Reading the interface of a minibinder against an IPExxxVDY family protein

The target is an IPExxxVDY family protein from Bacteroidota, possibly a single domain of it: MRNSQKITRIHLSVNEQDFPVVFGIVTPDPDYKLSLKLNKKLNISLRNTNPVEFRDDESNMFIFSKFADTSSSPDSIFQLVSNRSGKNFLLKKLKNIDYLLIINDPGKNIRPENVLLQLREIESVTGVFNIEFKTLKDRNLKYLV

The starting design is a helical minibinder of 63 residues: SVEEAEDEAEELAKSYRESGIDDEEAQETYEDLDELLDLNPTAKSLDHAIKDLREAIERARSQ

Here is the predicted structure of the unmutated complex.
């Protein structure tokens, strides 16, 4: 019974077509200051976690800081990832973006338009853009789970 | 090491609390450092926050 396989096509409610809500943030703030301000503004608990790390084809090491909150809401995961490390960019097609705020919200409890307005209220934030990952073609998207 | 940076941050925070400095920028910078200690900080982020608070204290004392 447990091992039976059905050839029936199953429509999954959550798949690669349900991309996270993503905001690009422009600010002179260092990552920890932005994280503190986001925690207060969005009532979340971003904490420093393992960075995004990888090597390119020439064995150059790249490290981009990450803060995450997996506990403030049972249905939502918040991640703040630096898009810049020195002269390097995680998503090279987004050269004017300092940070990516990535919100996995499968329950649709987050209203993106409200988050956008909240982010723009932060005094040190000089730009906020809703970014459509589904249309962004960058090979490094695979590091942003 | 992050442990050395945490010790320095705690020492600086204590010194600030005992200083009697009444300055809005210094207080805000202190609160950022104190809150950062609870966010699993890196040594780099602590060094930055420590530097910011030392500079804010210096500015406050020069007035």

The binder meets the target with its second and third helices and the loop between them. Binder Leu36, Ser45, His48 and Ala49 gather around target Tyr32, while binder Asp32 and Leu39 rest against target Leu36. Binder Glu35 and Asp52 form salt bridges with target Lys40 and Lys33, respectively, and binder residues 38 to 40 hydrogen bond to a target loop at Arg47 and Asn48.

All structures and outcomes here are computed, not measured, with each edit judged by how a prediction model rates the interface. Every variant is built on and compared with the reference, the best design so far.

What happens if binder Asp32, which touches target Leu36, goes to Ser, and binder Leu36, which touches target Tyr32, goes to Ile? The variant is predicted to bind much more weakly, and no reliable pose emerges. Losing a charge or branching the side chain next to the tyrosine could be responsible.

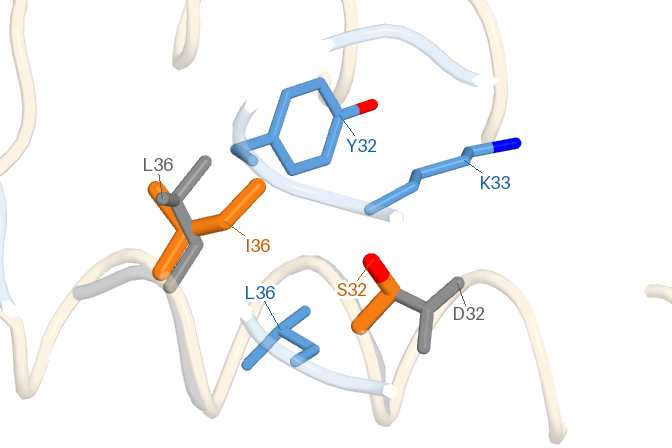
Asp32 to Ser and Leu36 to Ile, overlaid on the reference pose near target Tyr32, Lys33 and Leu36, with old side chains gray, new ones orange and target residues blue. Here and below, any dashes link polar atoms that lie close in one sampled model; the text follows the consensus of the predictions, so the two can differ.

Binder Ser45 and Ala49 both lie against target Tyr32. What of Ser45 to Arg with Ala49 to Thr? This variant ranks far lower and cannot be placed with confidence. Both replacements are larger, so crowding at the ring is plausible, though neither can be blamed alone.

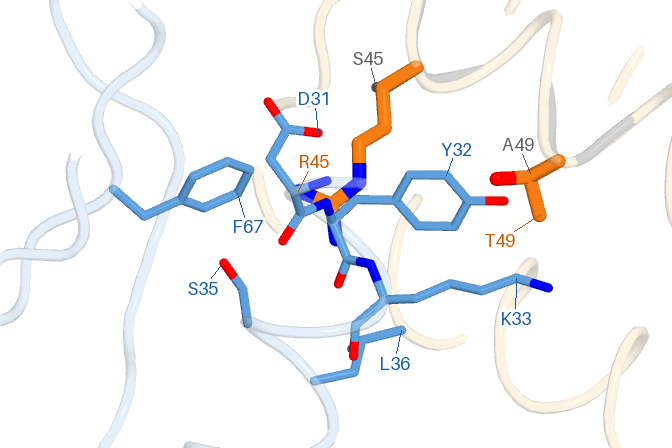
Ser45 to Arg and Ala49 to Thr, overlaid on the reference pose near target Asp31, Tyr32 and Lys33.

Binder Leu39 touches target Leu36 and Arg47 and hydrogen bonds, backbone to backbone, with target Asn48. How does Leu39 to Ala fare alongside Asp32 to Asn, next to target Leu36? Predicted binding is reduced, and the pose is uncertain. Alanine probably leaves a hydrophobic gap, although the loss of the Asp32 charge may contribute.

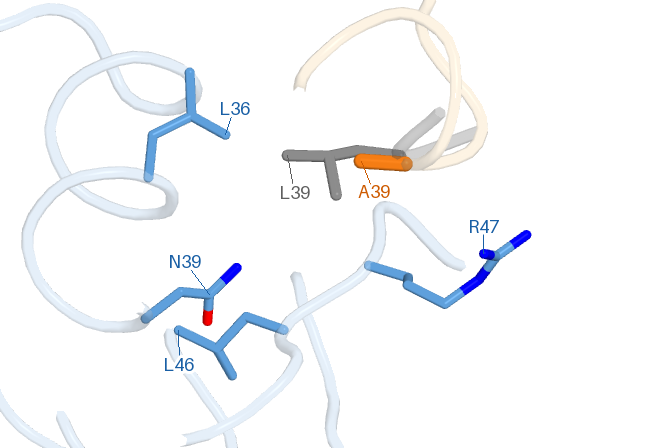
Leu39 to Ala, with target Leu36, Leu46 and Arg47.

Binder Asn40 lies against target Asn48 and hydrogen bonds with it, while binder Ala49 sits on target Tyr32. What follows from Asn40 to Gln and Ala49 to Trp? The pair underperforms in silico, with no dependable pose. The longer amide may miss its partner, or the indole may not fit where a methyl group did.

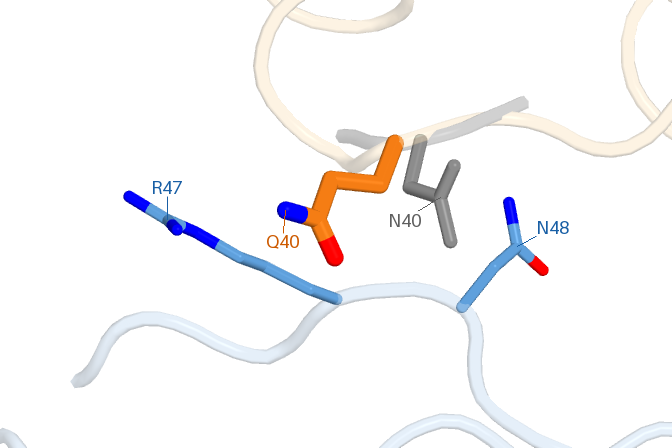
Asn40 to Gln, with target Arg47 and Asn48.

Now take binder Thr42 to Ser, at a position that grazes target Asn48, and His48 to Gln, where the histidine contacts target Pro30 and Tyr32 and hydrogen bonds to the latter. What changes? Predicted binding is essentially unchanged, so the reference stays. Ser42 still grazes Asn48, Gln48 keeps only the packing on Tyr32, and binder Leu39 leaves target Leu36. Binder Asp52 takes up a hydrogen bond to Tyr32, which may compensate.

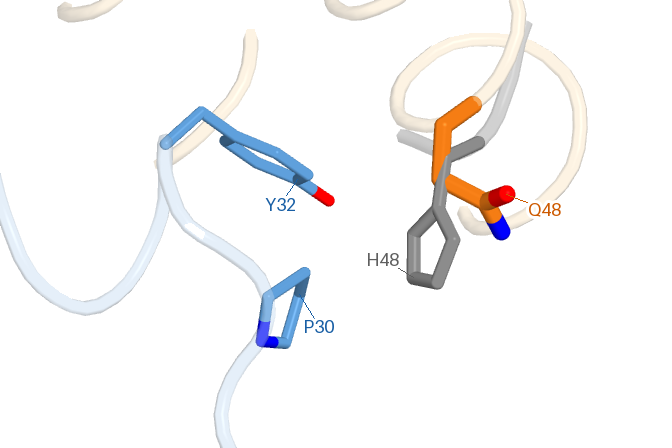
His48 to Gln, with target Pro30 and Tyr32.

What about binder Asp32 to Trp, against target Leu36, together with Ala49 to Ile, against target Tyr32? The variant is far inferior by the score and has no trustworthy pose. Greasy side chains can favor burial, but only where there is room, and one or both sites may lack it.

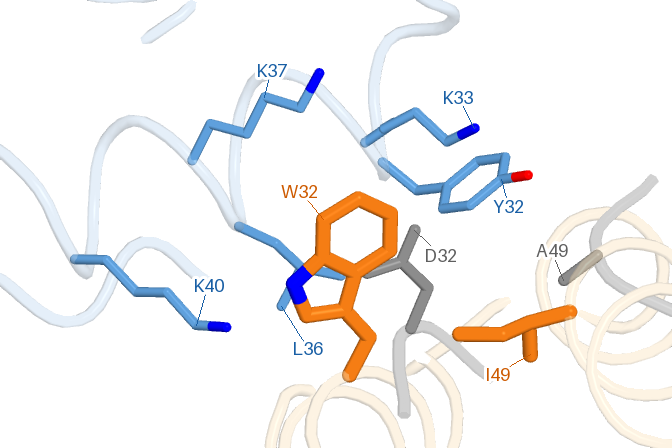
Asp32 to Trp and Ala49 to Ile, with target Tyr32, Lys33 and Leu36.

Suppose binder Leu39, which contacts target Leu36, Arg47 and Asn48, goes to Glu, and binder Asp52, the partner of target Lys33, also goes to Glu. How does that compare? It ranks lower, and its placement is unclear. Position 52 keeps its charge, so the likelier cause is a carboxylate pressed against the target's leucine.

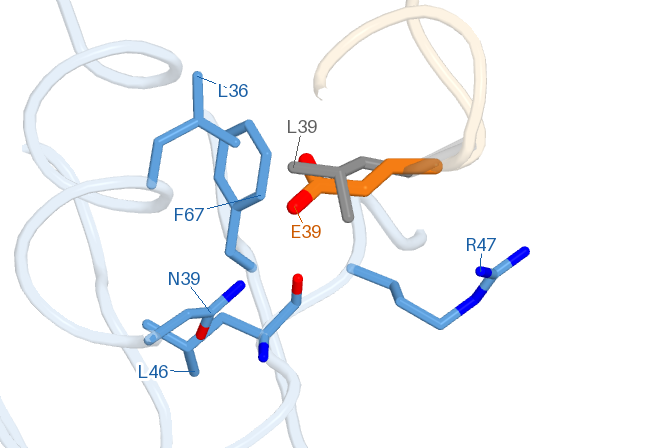
Leu39 to Glu, overlaid on the reference pose near target Leu36, Arg47 and Phe67.

Binder Asp38 hydrogen bonds through its backbone to target Arg47, and binder Asp32 touches target Leu36. What do Asp38 to Trp and Asp32 to Gln do? The design is predicted to bind more weakly, without a settled pose. Removing acids near a target face rich in lysine and arginine may cost attraction. Every replacement of Asp32 has accompanied a decline, but never as the sole edit.

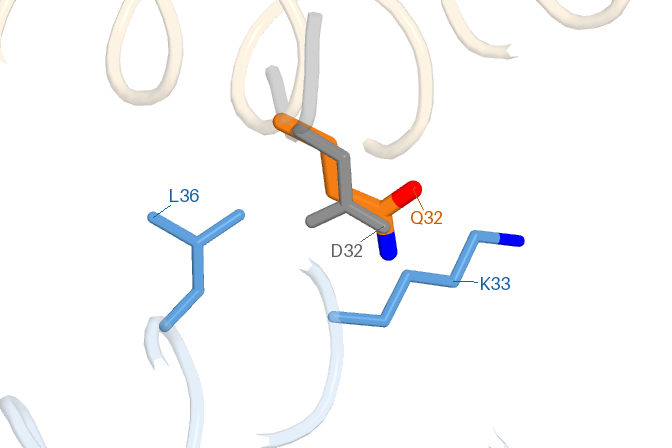
Asp32 to Gln, with target Lys33 and Leu36.

And if binder Asp38, with that backbone bond to target Arg47, goes to Gln, while Ser45, on target Tyr32, goes to Thr? The variant ranks about level and is not kept. Thr45 stays on Tyr32 and adds a hydrogen bond to target Asn48. Binder Thr29 and Asp32 engage target Lys33, and the two chains' Leu36 residues meet. However, Gln38 has no lasting contact and binder Leu39 loses its hold, so gains and losses appear to cancel.

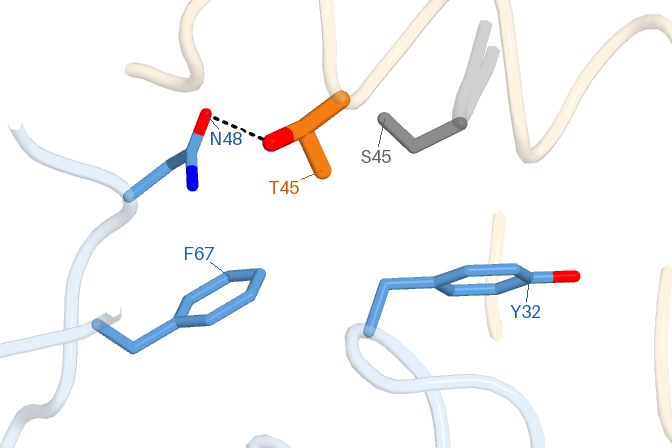
Ser45 to Thr, with target Tyr32, Asn48 and Phe67.

In the binder's loop, Leu39 rests on target Leu36 and Arg47, and both it and Asn40 bond to target Asn48. What comes of Leu39 to Ser with Asn40 to Asp? Predicted binding is sharply reduced, and no convincing pose is found. As with alanine and glutamate at position 39, lost hydrophobic packing is a reasonable suspect, though Asp40 may share the blame.

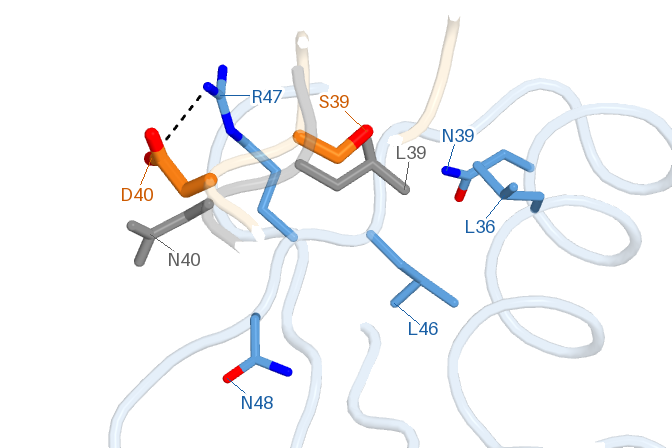
Leu39 to Ser and Asn40 to Asp, with target Leu36, Arg47 and Asn48.

Binder Ser45 touches target Tyr32, and binder Asp52 pairs with target Lys33. Where do Ser45 to Gln and Asp52 to His lead? This variant is predicted to bind much more tightly and becomes the reference. Gln45 packs against target Asp31 and Tyr32 and hydrogen bonds to target Asp31 and Asn48. His52 makes no persistent contact, but binder Asp32 now pairs with Lys33. Binder Leu39 reaches target Phe67, while binder Asn40 gives up its own backbone's bond to Asn48.

Glutamine seems to have the reach and the neutral amide to link two parts of the target, where threonine bonded only to Asn48. It is the likelier source of the gain, although it is not tested alone.

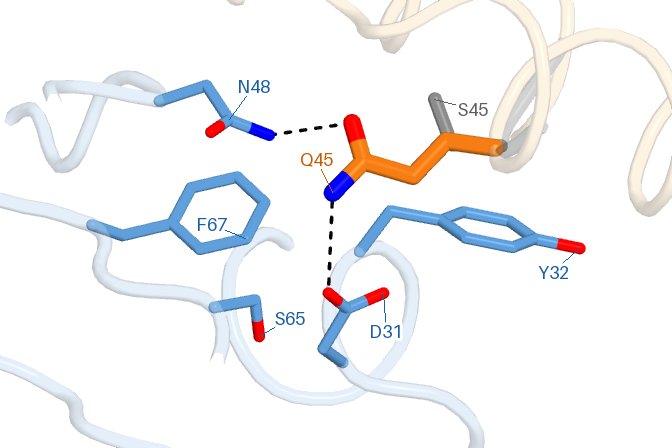
Ser45 to Gln, with target Asp31, Tyr32 and Asn48.

Binder Glu28 only brushes target Lys33, whereas binder Glu35 touches target Leu36 and forms a salt bridge with target Lys40. What is the effect of Glu28 to Gln and Glu35 to Ser? Predicted binding hardly moves, and the reference is retained. Gln28 has no regular contact, and Ser35 keeps the packing but loses the salt bridge. That bridge apparently adds little, perhaps because water competes for its charges.

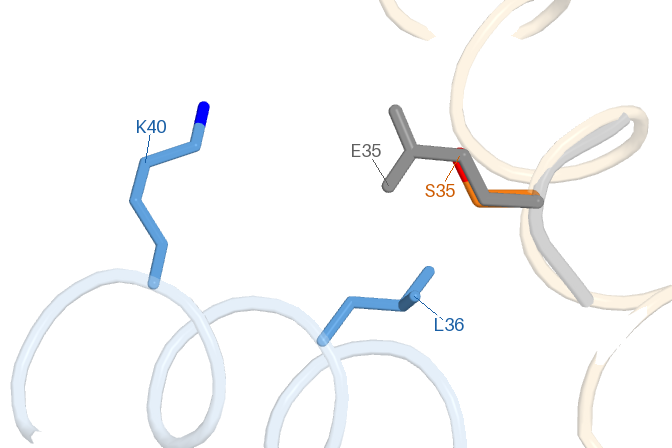
Glu35 to Ser, with target Leu36 and Lys40.

What if binder Pro41, in faint contact with target Asn48, goes to Ala, and His48, which sits on target Pro30 and bonds to Tyr32, goes to Lys? The variant underperforms badly in silico, leaving the pose undetermined. A flexible cation may be a poor substitute for the ring, and removing proline may loosen the loop.

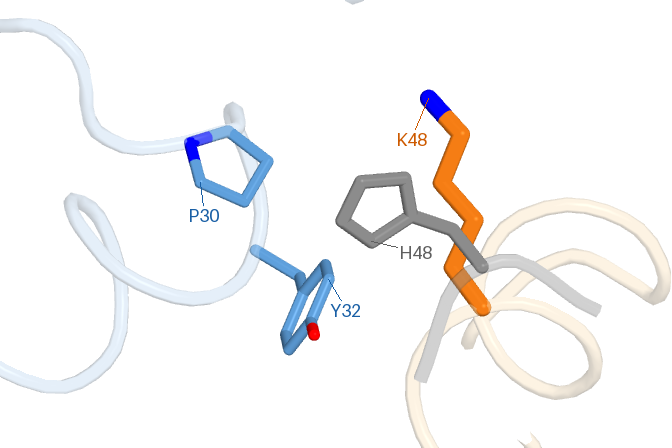
His48 to Lys, with target Pro30 and Tyr32.

Consider binder Glu35 to Asp, at the contact with target Leu36 and Lys40, and Leu39 to Phe, where the leucine now packs against target Leu36 and Phe67. How do they rank? Far below the reference. Asp35 preserves both contacts. Phe39 keeps Leu36 and the backbone bond to target Asn48 but trades Phe67 for target Ser45 and Arg47, and binder Asn40 regains its backbone bond. Since position 35 tolerated serine, a poorly fitting ring at 39 is the likelier cause, though the contacts hardly explain so large a drop.

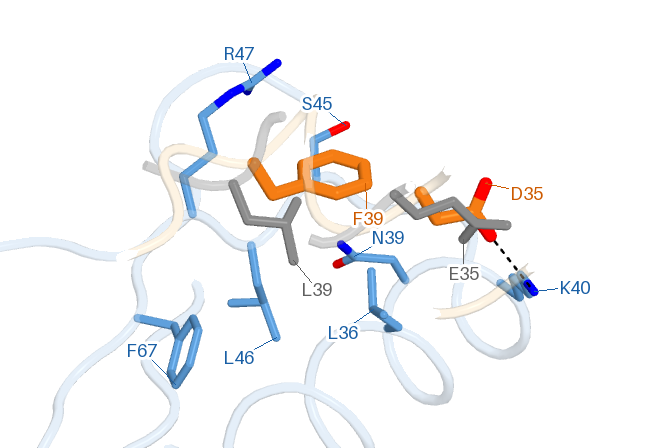
Leu39 to Phe and Glu35 to Asp, with target Leu36, Lys40, Arg47 and Phe67.

Binder Asn40 bonds to the backbone of target Asn48, and binder His48 engages target Pro30 and Tyr32. How do Asn40 to Asp and His48 to Gln behave together? The result is inferior by the score. Asp40 forms a salt bridge with target Arg47 instead, Gln48 only skims its neighbors, and binder Leu39 loses target Phe67, although binder His52 gains a hydrogen bond to Tyr32. Gln48 was tolerated earlier, so the cost may come from Asp40 or from the changed surroundings.

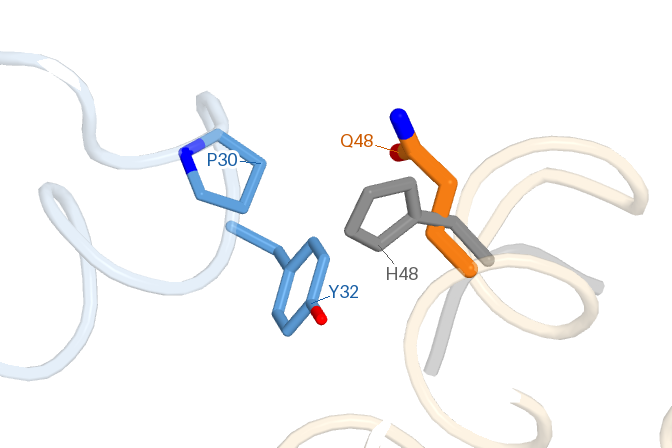
His48 to Gln, with target Pro30 and Tyr32.

What of binder His48 to Arg, at the same Pro30 and Tyr32 site on the target, with Lys51 to Glu, at a position with no stable target contact? Predicted binding is greatly reduced. Arg48 still packs against both residues but lacks the hydrogen bond to Tyr32, and Glu51 stays out of contact. Taken with the lysine variant, this suggests that a long cation suits position 48 poorly, though the charge reversal at 51 could also matter.

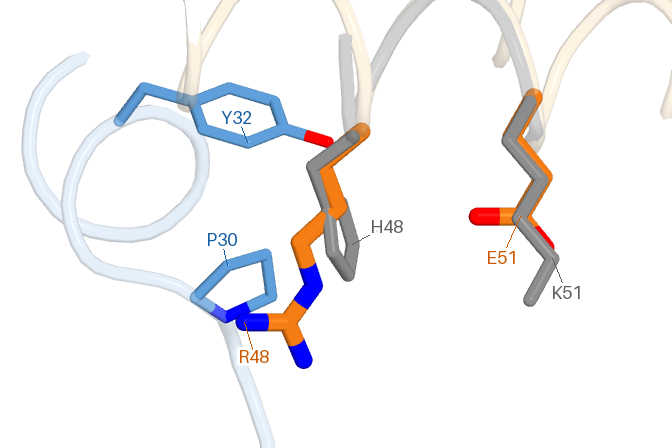
His48 to Arg and Lys51 to Glu, with target Pro30 and Tyr32.

Neither Ala13, in the binder's first helix, nor Thr29, in its second, consistently touches the target. What do Ala13 to Leu and Thr29 to Glu bring? The variant outperforms the reference in silico and takes its place. Glu29 forms a salt bridge with target Lys33, joining binder Asp32 there, which plausibly explains the gain. Leu13 stays off the target, but an effect on the binder's fold cannot be excluded.

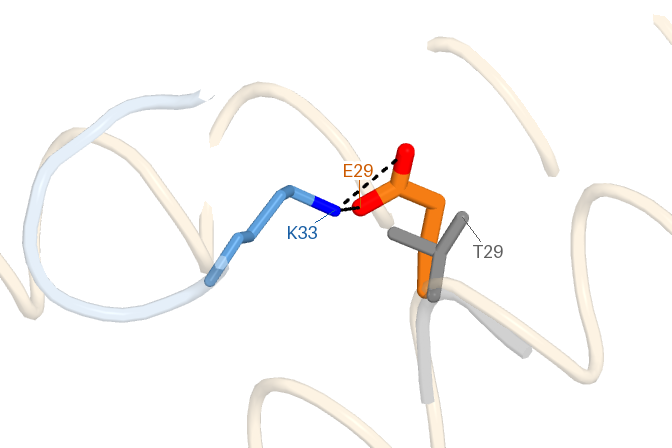
Thr29 to Glu, with target Lys33.

Binder Asn40 bonds to the backbone of target Asn48, and binder Ala49 lies against target Tyr32. What happens with Asn40 to Ile and Ala49 to Asp? The design is predicted to bind far more weakly, with no credible pose. Isoleucine cannot make the side-chain hydrogen bond, and aspartate would put a larger, charged group against the ring. Either could account for the loss.

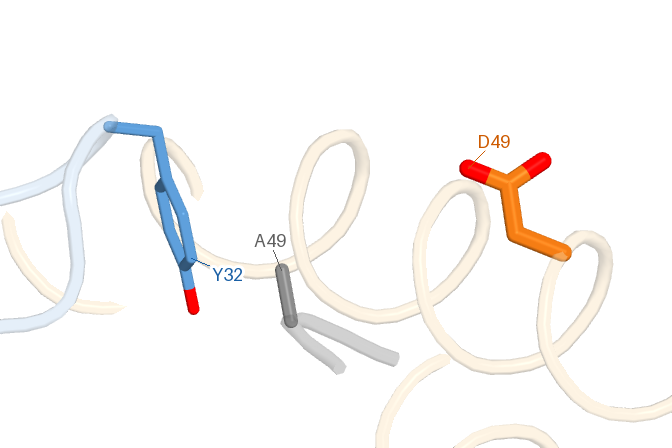
Ala49 to Asp, overlaid on the reference pose near target Tyr32.

The best design carries Ala13 to Leu, Thr29 to Glu, Ser45 to Gln and Asp52 to His. It ranks far higher than the start, and its interface is predicted with confidence.

Its sequence is: SVEEAEDEAEELLKSYRESGIDDEEAQEEYEDLDELLDLNPTAKQLDHAIKHLREAIERARSQ

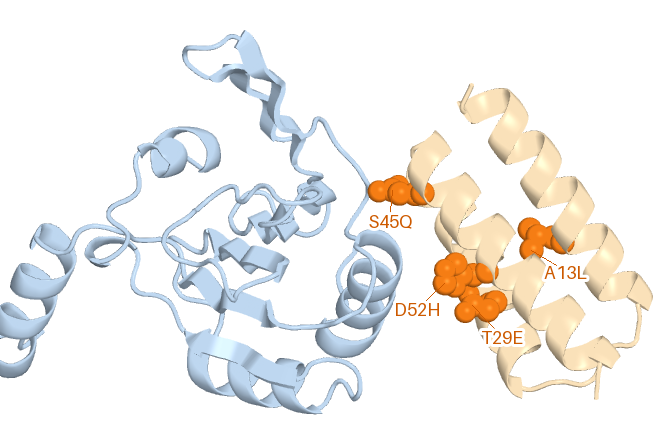
The final complex, with the target pale blue, the binder pale orange and side chains that differ from the start as orange spheres.

So what does this target want from a binder? The predictions favor a close fit around target Tyr32, made by binder Leu36, a small Ala49, a His48 that both packs and hydrogen bonds, and a Gln45 that also links target Asp31 and Asn48. In the binder's loop, they favor Leu39 against target Leu36 and Phe67, and Asn40 bonded to the backbone of target Asn48. Acids at binder positions 29 and 32 suit target Lys33, whereas the salt bridge to target Lys40 appears dispensable.

The predictions disfavor anything larger than alanine at binder position 49, long cations at 45 or 48, small, charged or aromatic replacements at 39, and giving up Asp32 or Asn40. Because the edits all come in pairs, these preferences are inferences from recurring patterns, and whether any of the designs really binds remains unknown.